The binder covered a patch of dihydrofolate reductase, from an unclassified Halonotius, made of two short helical stretches and their neighbouring loops. This surface mixed nonpolar side chains with lysines, arginines and aspartates, and the design set against it was a 63-residue minibinder with three helices.

Target sequence: MVGNNTENAADGPERGEDSATDDSGNDDPPIALIAAVAANGVIGRDGKMPWHIPEDLKRFKSQTMGNPVIMGRRTYESIAARIDGPLPDRHNIVLSRQSPDLHAGVVVVDSIDAAVAEAEAVCELDNNADRIFVIGGATVYEAFLDRADELVLTELDDAYDGDTVFPEYDDSEWVEATRDDRDEFAFVTYRRR

Starting binder: MKYFYDDPELDKKLRKELKKRVRNMKANGDDFEEAEYYAYMAYGDYFDNVYDEFEEYYKKISR

Predicted starting complex, target first:
Amino acid sequence: MVGNNTENAADGPERGEDSATDDSGNDDPPIALIAAVAANGVIGRDGKMPWHIPEDLKRFKSQTMGNPVIMGRRTYESIAARIDGPLPDRHNIVLSRQSPDLHAGVVVVDSIDAAVAEAEAVCELDNNADRIFVIGGATVYEAFLDRADELVLTELDDAYDGDTVFPEYDDSEWVEATRDDRDEFAFVTYRRR
Amino acid sequence: MKYFYDDPELDKKLRKELKKRVRNMKANGDDFEEAEYYAYMAYGDYFDNVYDEFEEYYKKISR
Repeated sequence: MVGNNTENAADGPERGEDSATDDSGNDDPPIALIAAVAANGVIGRDGKMPWHIPEDLKRFKSQTMGNPVIMGRRTYESIAARIDGPLPDRHNIVLSRQSPDLHAGVVVVDSIDAAVAEAEAVCELDNNADRIFVIGGATVYEAFLDRADELVLTELDDAYDGDTVFPEYDDSEWVEATRDDRDEFAFVTYRRR
Repeated sequence: MKYFYDDPELDKKLRKELKKRVRNMKANGDDFEEAEYYAYMAYGDYFDNVYDEFEEYYKKISR
């Protein structure tokens, strides 16, 4: 099964920001889960997104560019089968227990701790990398939720039929940091309290 | 962005690779919206520059 294409770009020209100064006390780069989520929580159906929002995909690239991106093996294989390699201009980290031999430049790790350590090392060595993105699929989102500092979501107004959902998160643990309302969806960033 | 629109060598390279990627997408059974999804995920705004060529080539490939 393909991991869900849960990539969402935040095109937020900005962050309404300011009370958000709370993340400056941490030397570690923030971990952000980035996803498009239907009103009913669906992120995928049969390994695909059931919606088509090019603006969101452009935002996905603009948000993740230059940064480490952590994904499951099925998500990686779906991408690589189409574009003949890893996502360009991102540091691709693939979570897999089997240590597959993937395209040049892709780092395979076998644990969440190893994925985070690799992503942090990228951010230490590359001044352009200041955030760690988790891009799916559903089991990978669920695995990283407890570690996440940010949820970078595209929240669709409509519900969709689907077999894969974004993990439930406790609204009391998250505060809305920015919101950019569009027609039929919104780009929303949540930060952990 | 470092791959911006005034880099003719990068543009030429990406246009050359485009045909291979369209073949891959179609071989995987992608309809056009699915093919667009992977193109935008990989290339973002740059894909707008090659959209017509991408679509034209997608239509030419038999299934």

Every structure and binding effect described here came from computation, and none was measured. Each candidate was made from the incumbent, the best design up to that point, and compared with it. Replacements always refer to the binder.

At the start, the binder's second helix lay along the target, touching residues from Lys48 to Phe60 and from Ser78 to Arg90. Its first helix met the target's Arg82, Ile83 and Asp84, and its third reached the target's Lys58.

## Candidate 1: p.Tyr40His

The binder with p.Tyr40His was predicted to underperform the incumbent by a wide margin. Tyr40, in the second helix, had rested against the target's Pro54, Leu57 and Lys58, whereas the histidine variant yielded no reliable pose. A broad aromatic ring suits proline, leucine and the hydrocarbon stem of lysine, and the smaller, more polar imidazole probably covered them poorly.

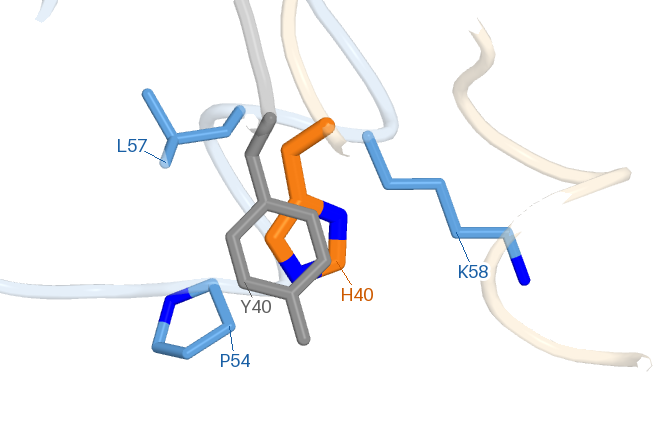
The p.Tyr40His site beside target Pro54, Leu57 and Lys58, with the old side chain gray, the new one orange and target residues blue. Here and below, any dashes link polar atoms that lie close in one sampled model; the discussion ignores those that don't recur across predictions.

## Candidate 2: p.Tyr37Arg/p.Arg63Gln

For p.Tyr37Arg/p.Arg63Gln, the predicted call was better. Tyr37, in the second helix, had packed against the target's Met49 and Leu57. Arginine kept that packing and added a hydrogen bond to the backbone of target Trp51, as its long stem and polar tip allow. Position 63, at the binder's end, held no lasting contact in either form. The new bond was the likelier explanation, although the replacements were not tested apart. Both were carried forward.

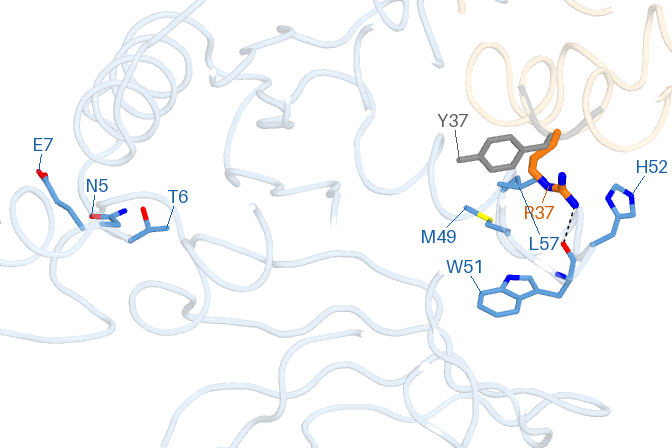
The p.Tyr37Arg site with target residues including Met49, Trp51, His52 and Leu57.

## Candidate 3: p.Glu36Ile/p.Tyr38Phe/p.Tyr40Arg

Against the target, p.Glu36Ile/p.Tyr38Phe/p.Tyr40Arg was a large predicted regression from the incumbent. Glu36 had touched and hydrogen-bonded to target His52, and Tyr38 had lain against target Ser78, Ile79 and Arg82. No trustworthy pose remained to inspect. Isoleucine could not keep the hydrogen bond, phenylalanine lacked a hydroxyl, and arginine swapped the Tyr40 ring for a positive charge near target Lys58. Any of these could have contributed.

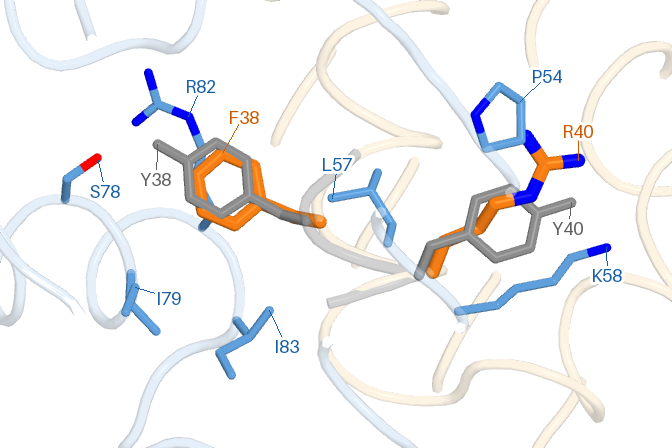
The p.Tyr38Phe and p.Tyr40Arg sites with target Pro54, Leu57, Lys58, Ser78, Ile79, Arg82 and Ile83.

## Candidate 4: p.Glu36Gln/p.Arg37Gly/p.Met41Ser

The binder with p.Glu36Gln/p.Arg37Gly/p.Met41Ser fell far below the incumbent in predicted binding. Met41 had reached the target's Phe60, Ile79 and Leu87, with its backbone hydrogen-bonded to target Arg90. The variant could not be placed with confidence. Serine was too short to fill that nonpolar space, while glycine removed the Arg37 side chain and tends to destabilize helices. These seemed greater losses than the charge on Glu36, but their shares were unknown.

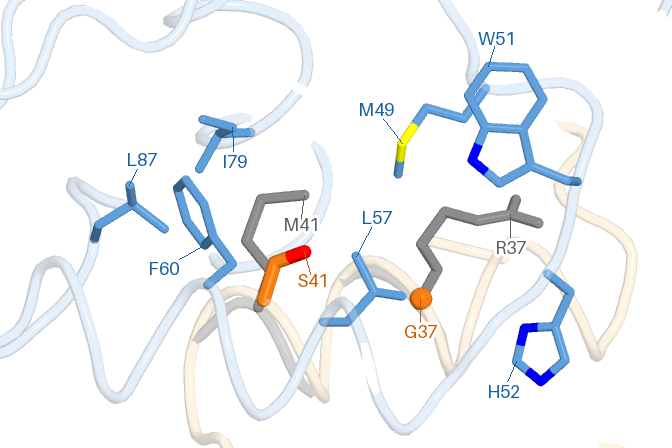
The p.Met41Ser and p.Arg37Gly sites with target Met49, Trp51, His52, Leu57, Phe60, Ile79 and Leu87.

## Candidate 5: p.Tyr38Asp/p.Met41Arg

The computed call on p.Tyr38Asp/p.Met41Arg was far worse. Both original side chains had packed against target Ile79, and without them no dependable pose emerged. Aspartate might have paired with target Arg82, but it offered little of tyrosine's surface. Arginine brought a charge to the nonpolar site around target Phe60. The cost of burying either charge was a plausible cause.

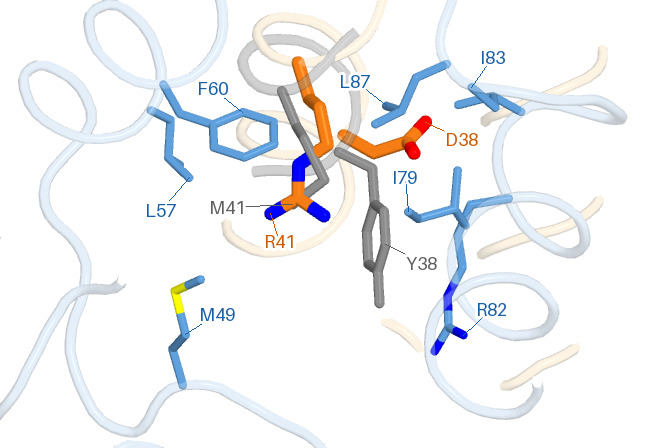
The p.Met41Arg and p.Tyr38Asp variant laid onto the earlier design's pose, with target residues including Phe60, Ile79, Arg82 and Leu87.

## Candidate 6: p.Asn49Arg

With p.Asn49Arg, modelled binding showed essentially no change from the incumbent. Neither side chain at this third-helix position kept in contact with the target, so the added charge had no evident partner. Elsewhere, binder Asn24 stopped packing against target Arg82, at no apparent cost. The replacement was not retained.

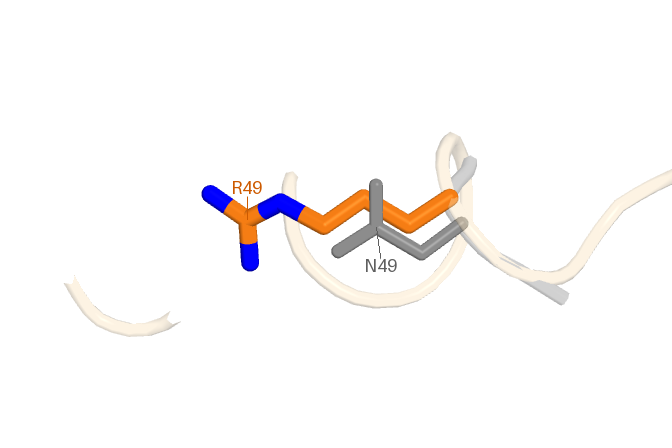
The p.Asn49Arg site, with no target residue near enough to draw.

## Candidate 7: p.Arg21Leu

The binder with p.Arg21Leu was predicted to outbind the incumbent. Arg21, in the first helix, had packed against target Ile83 and hydrogen-bonded to its backbone. Leucine kept only the packing. An exposed hydrogen bond competes with water and may be worth little, so a compact, helix-favoring hydrocarbon was perhaps the better partner for isoleucine. Leu21 was carried forward.

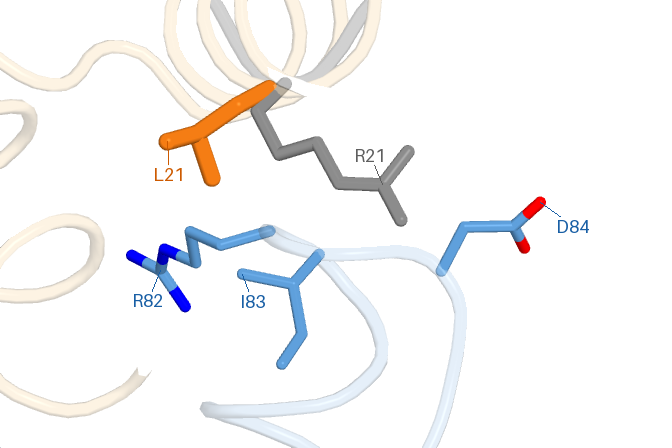
The p.Arg21Leu site beside target Arg82, Ile83 and Asp84.

## Candidate 8: p.Glu36Gln/p.Tyr58Trp

For p.Glu36Gln/p.Tyr58Trp, the prediction came out better. Gln36 still lay against target His52 but lacked the hydrogen bond that glutamate had made. Binder position 58, in the third helix, made no persistent target contact with either ring. The contacts did not explain the gain, though they suggested that the bond was dispensable and that Gln36 had not been the main trouble in candidate 4. Both replacements joined the incumbent.

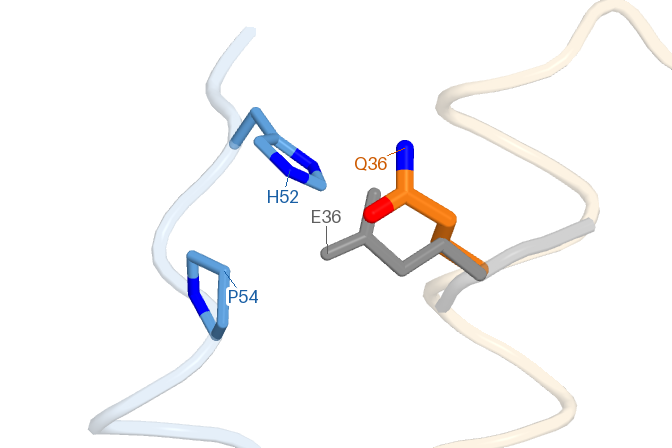
The p.Glu36Gln site beside target His52 and Pro54.

## Candidate 9: p.Glu33Lys

Against the target, p.Glu33Lys was a predicted regression from the incumbent. Both side chains, early in the second helix, packed against target His52, but binder Asn28 lost its packing on target Arg82. The charge reversal may have shifted the fit a little, although the local contacts offered no clear cause.

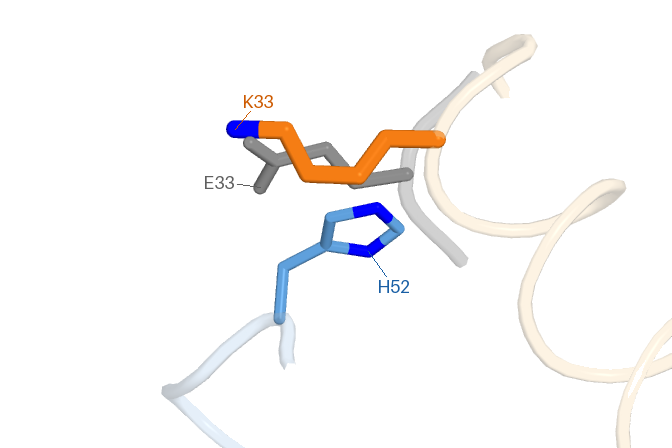
The p.Glu33Lys site beside target His52.

## Candidate 10: p.Asn28Tyr/p.Tyr40Asp

The binder with p.Asn28Tyr/p.Tyr40Asp was expected to underperform the incumbent badly. Asn28, in the first helix, had touched target Arg82 and hydrogen-bonded to the backbone of target Ala81. Tyrosine packed on both without the bond. Asp40 still met target Leu57 and Lys58 but no longer covered Pro54, and a new hydrogen bond from binder Tyr38 to target Arg82 did not compensate. Tyr28 may have contributed, but every attempt to replace Tyr40 had accompanied a steep fall, which pointed to the missing ring.

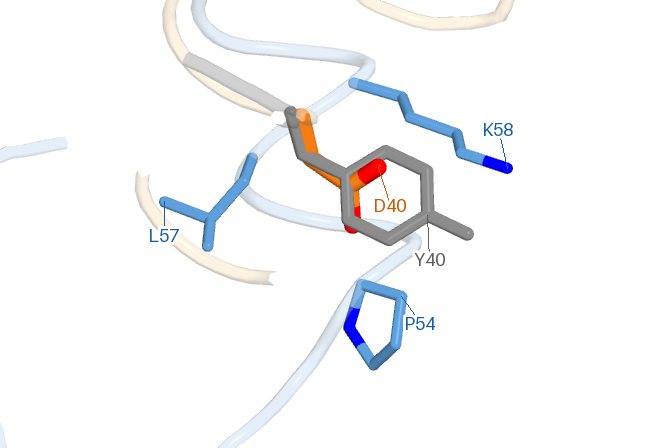
The p.Tyr40Asp site beside target Pro54, Leu57 and Lys58.

## Candidate 11: p.Tyr3Glu/p.Asp31Thr/p.Lys60Glu

The predicted call on p.Tyr3Glu/p.Asp31Thr/p.Lys60Glu was better. Tyr3, in the binder's opening loop, had packed against target Met65 and Asp89, whereas glutamate only grazed target Ser62. Binder positions 31, in a loop, and 60, in the third helix, had no stable target contacts before or after.

Elsewhere, binder Glu34 regained a salt bridge with target Lys48, Arg37 gained a hydrogen bond to target His52, and Tyr38 exchanged packing on target Ser78 for a hydrogen bond. The second helix may have seated more favorably, but no single replacement could be credited. All three were carried forward.

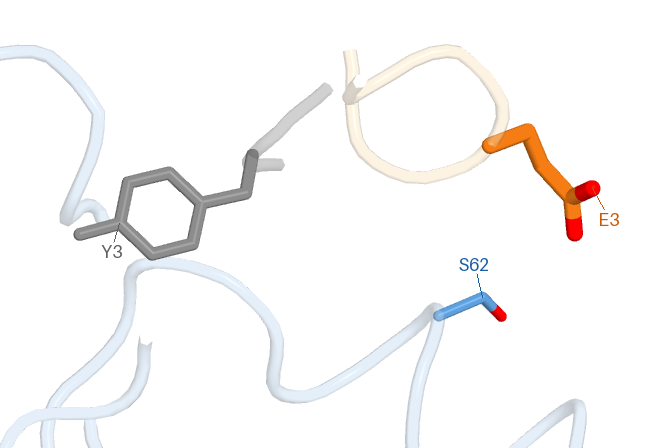
The p.Tyr3Glu site near target Ser62, with the old binder laid onto the new pose.

## Candidate 12: p.Asp45Gly

With p.Asp45Gly, computed binding regressed from the incumbent. Both aspartate and glycine, in the third helix, only brushed target Lys58. Farther away, binder Tyr5 left target Met65 and Leu10 left target Pro88, while binder Asp7 moved away from the like-charged target Asp89. Glycine may have loosened the helix and disturbed the seating of the binder's N-terminal region.

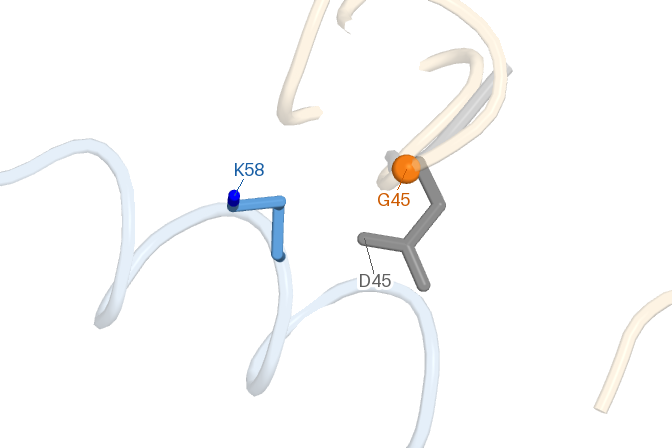
The p.Asp45Gly site near target Lys58.

## Candidate 13: p.Leu21Phe/p.Asp30Glu/p.Glu34Arg

The binder with p.Leu21Phe/p.Asp30Glu/p.Glu34Arg was predicted to trail the incumbent by far. Leu21 had packed against target Ile83, Asp30 in the loop had formed a salt bridge with target Arg82, and Glu34 had paired with target Lys48. No convincing pose was found. Arg34 would have turned attraction into repulsion, making it a natural suspect, but the bulkier Phe21 and longer Glu30 could also have spoiled the fit.

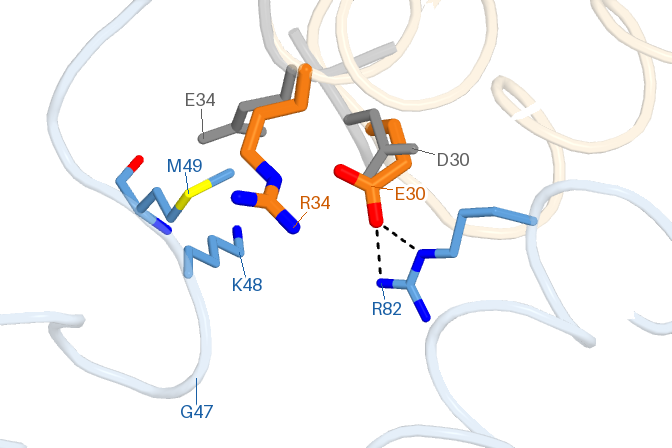
The p.Glu34Arg and p.Asp30Glu sites with target Gly47, Lys48, Met49 and Arg82.

## Candidate 14: p.Phe4Pro/p.Lys12Arg

For p.Phe4Pro/p.Lys12Arg, the modelled verdict was far worse. Neither position 4, in the opening loop, nor position 12, in the first helix, engaged the target steadily in either form. Yet binder Tyr5, Asp7 and Leu10 lost the same contacts as in candidate 12. Proline restricts the backbone and may have redirected the loop, a likelier cause than the conservative exchange at position 12, though neither was tested alone.

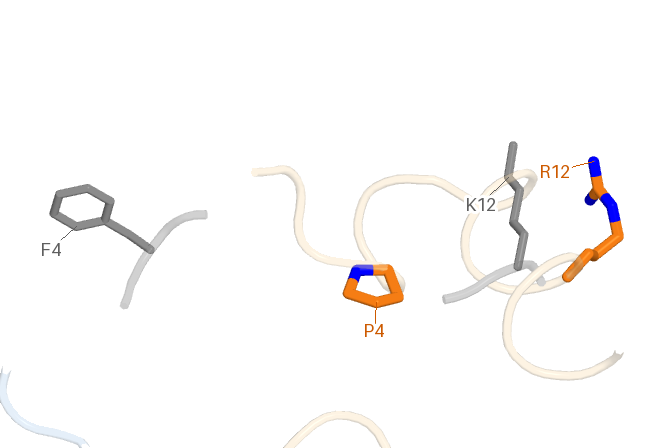
The p.Phe4Pro and p.Lys12Arg sites, with the old binder laid onto the new pose and no target residue near enough to draw.

## Candidate 15: p.Arg15Lys

Against the target, p.Arg15Lys brought no appreciable predicted change from the incumbent. This first-helix position had no lasting target contact with either residue, and the positive charge was preserved, so little was disturbed. The incumbent kept Arg15.

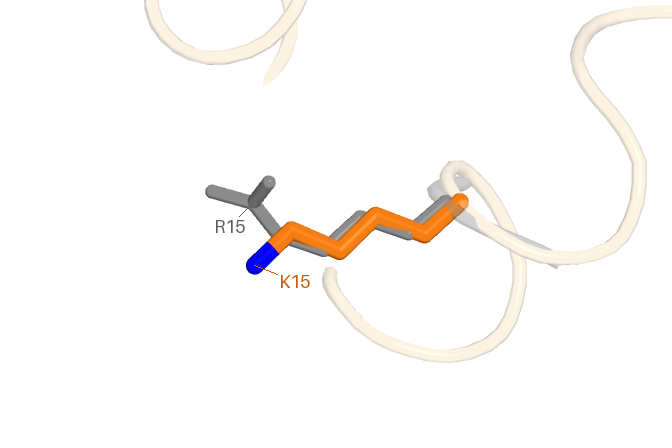
The p.Arg15Lys site, with no target residue near enough to draw.

## Candidate 16: p.Glu33Lys/p.Glu56Lys

The binder with p.Glu33Lys/p.Glu56Lys was predicted to roughly match the incumbent. Lys33 again packed against target His52, as glutamate had, and position 56 in the third helix stayed out of steady contact. Because Lys33 alone had fared worse in candidate 9, its effect apparently depended on context, whether Lys56 or the replacements adopted since. Neither lysine was kept.

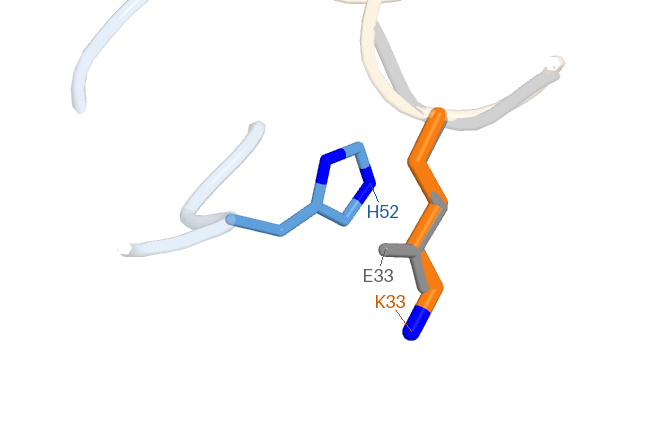
The p.Glu33Lys site with target His52.

## What the target wanted from a binder

The best design overall was candidate 11, which had a confidently modelled interface and far better predicted binding than the start. It carried p.Tyr3Glu/p.Arg21Leu/p.Asp31Thr/p.Glu36Gln/p.Tyr37Arg/p.Tyr58Trp/p.Lys60Glu/p.Arg63Gln.

Final binder: MKEFYDDPELDKKLRKELKKLVRNMKANGDTFEEAQRYAYMAYGDYFDNVYDEFEEYWKEISQ

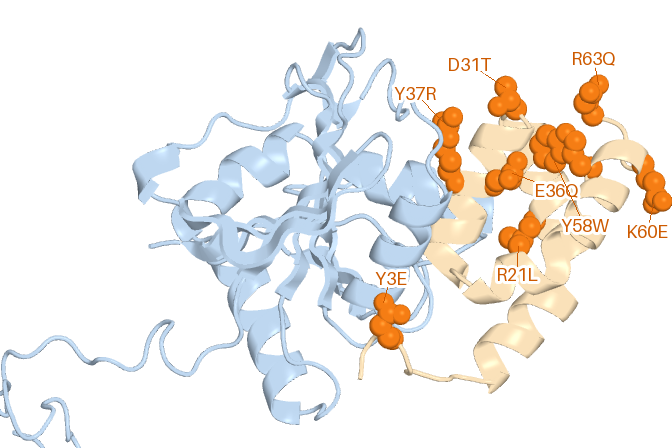
The whole final complex, with the target pale blue, the binder pale orange and side chains that differ from the start as orange spheres.

The predictions favored an interface carried by large side chains on the binder's second helix. The clearest case was Tyr40, a broad ring over target Pro54, Leu57 and Lys58. With evidence only from combined replacements, they also favored Tyr38 against target Ser78, Ile79 and Arg82, nonpolar Met41 against Leu57, Phe60 and Ile79, and Arg37, which both packed and hydrogen-bonded along the target's Met49 to His52 loop. Binder Ala42, never varied, sat against target Ile83 and Pro88 and joined Met41 in backbone hydrogen bonding to target Arg90.

Around this core, the predictions preferred leucine at binder position 21 against target Ile83 and accepted neutral glutamine at 36. The best model also paired opposite charges at the rim: binder Asp30, Glu34 and Asp48 with target Arg82, Lys48 and Lys58, and binder Lys2 and Lys20 with target Asp130 and Asp84.

The predictions disfavored designs that put small or charged residues at positions 38, 40 or 41, or a positive charge opposite target Lys48. They also argued against glycine in the contacting helices and, less certainly, proline in the opening loop, where a change could cost contacts without itself touching the target.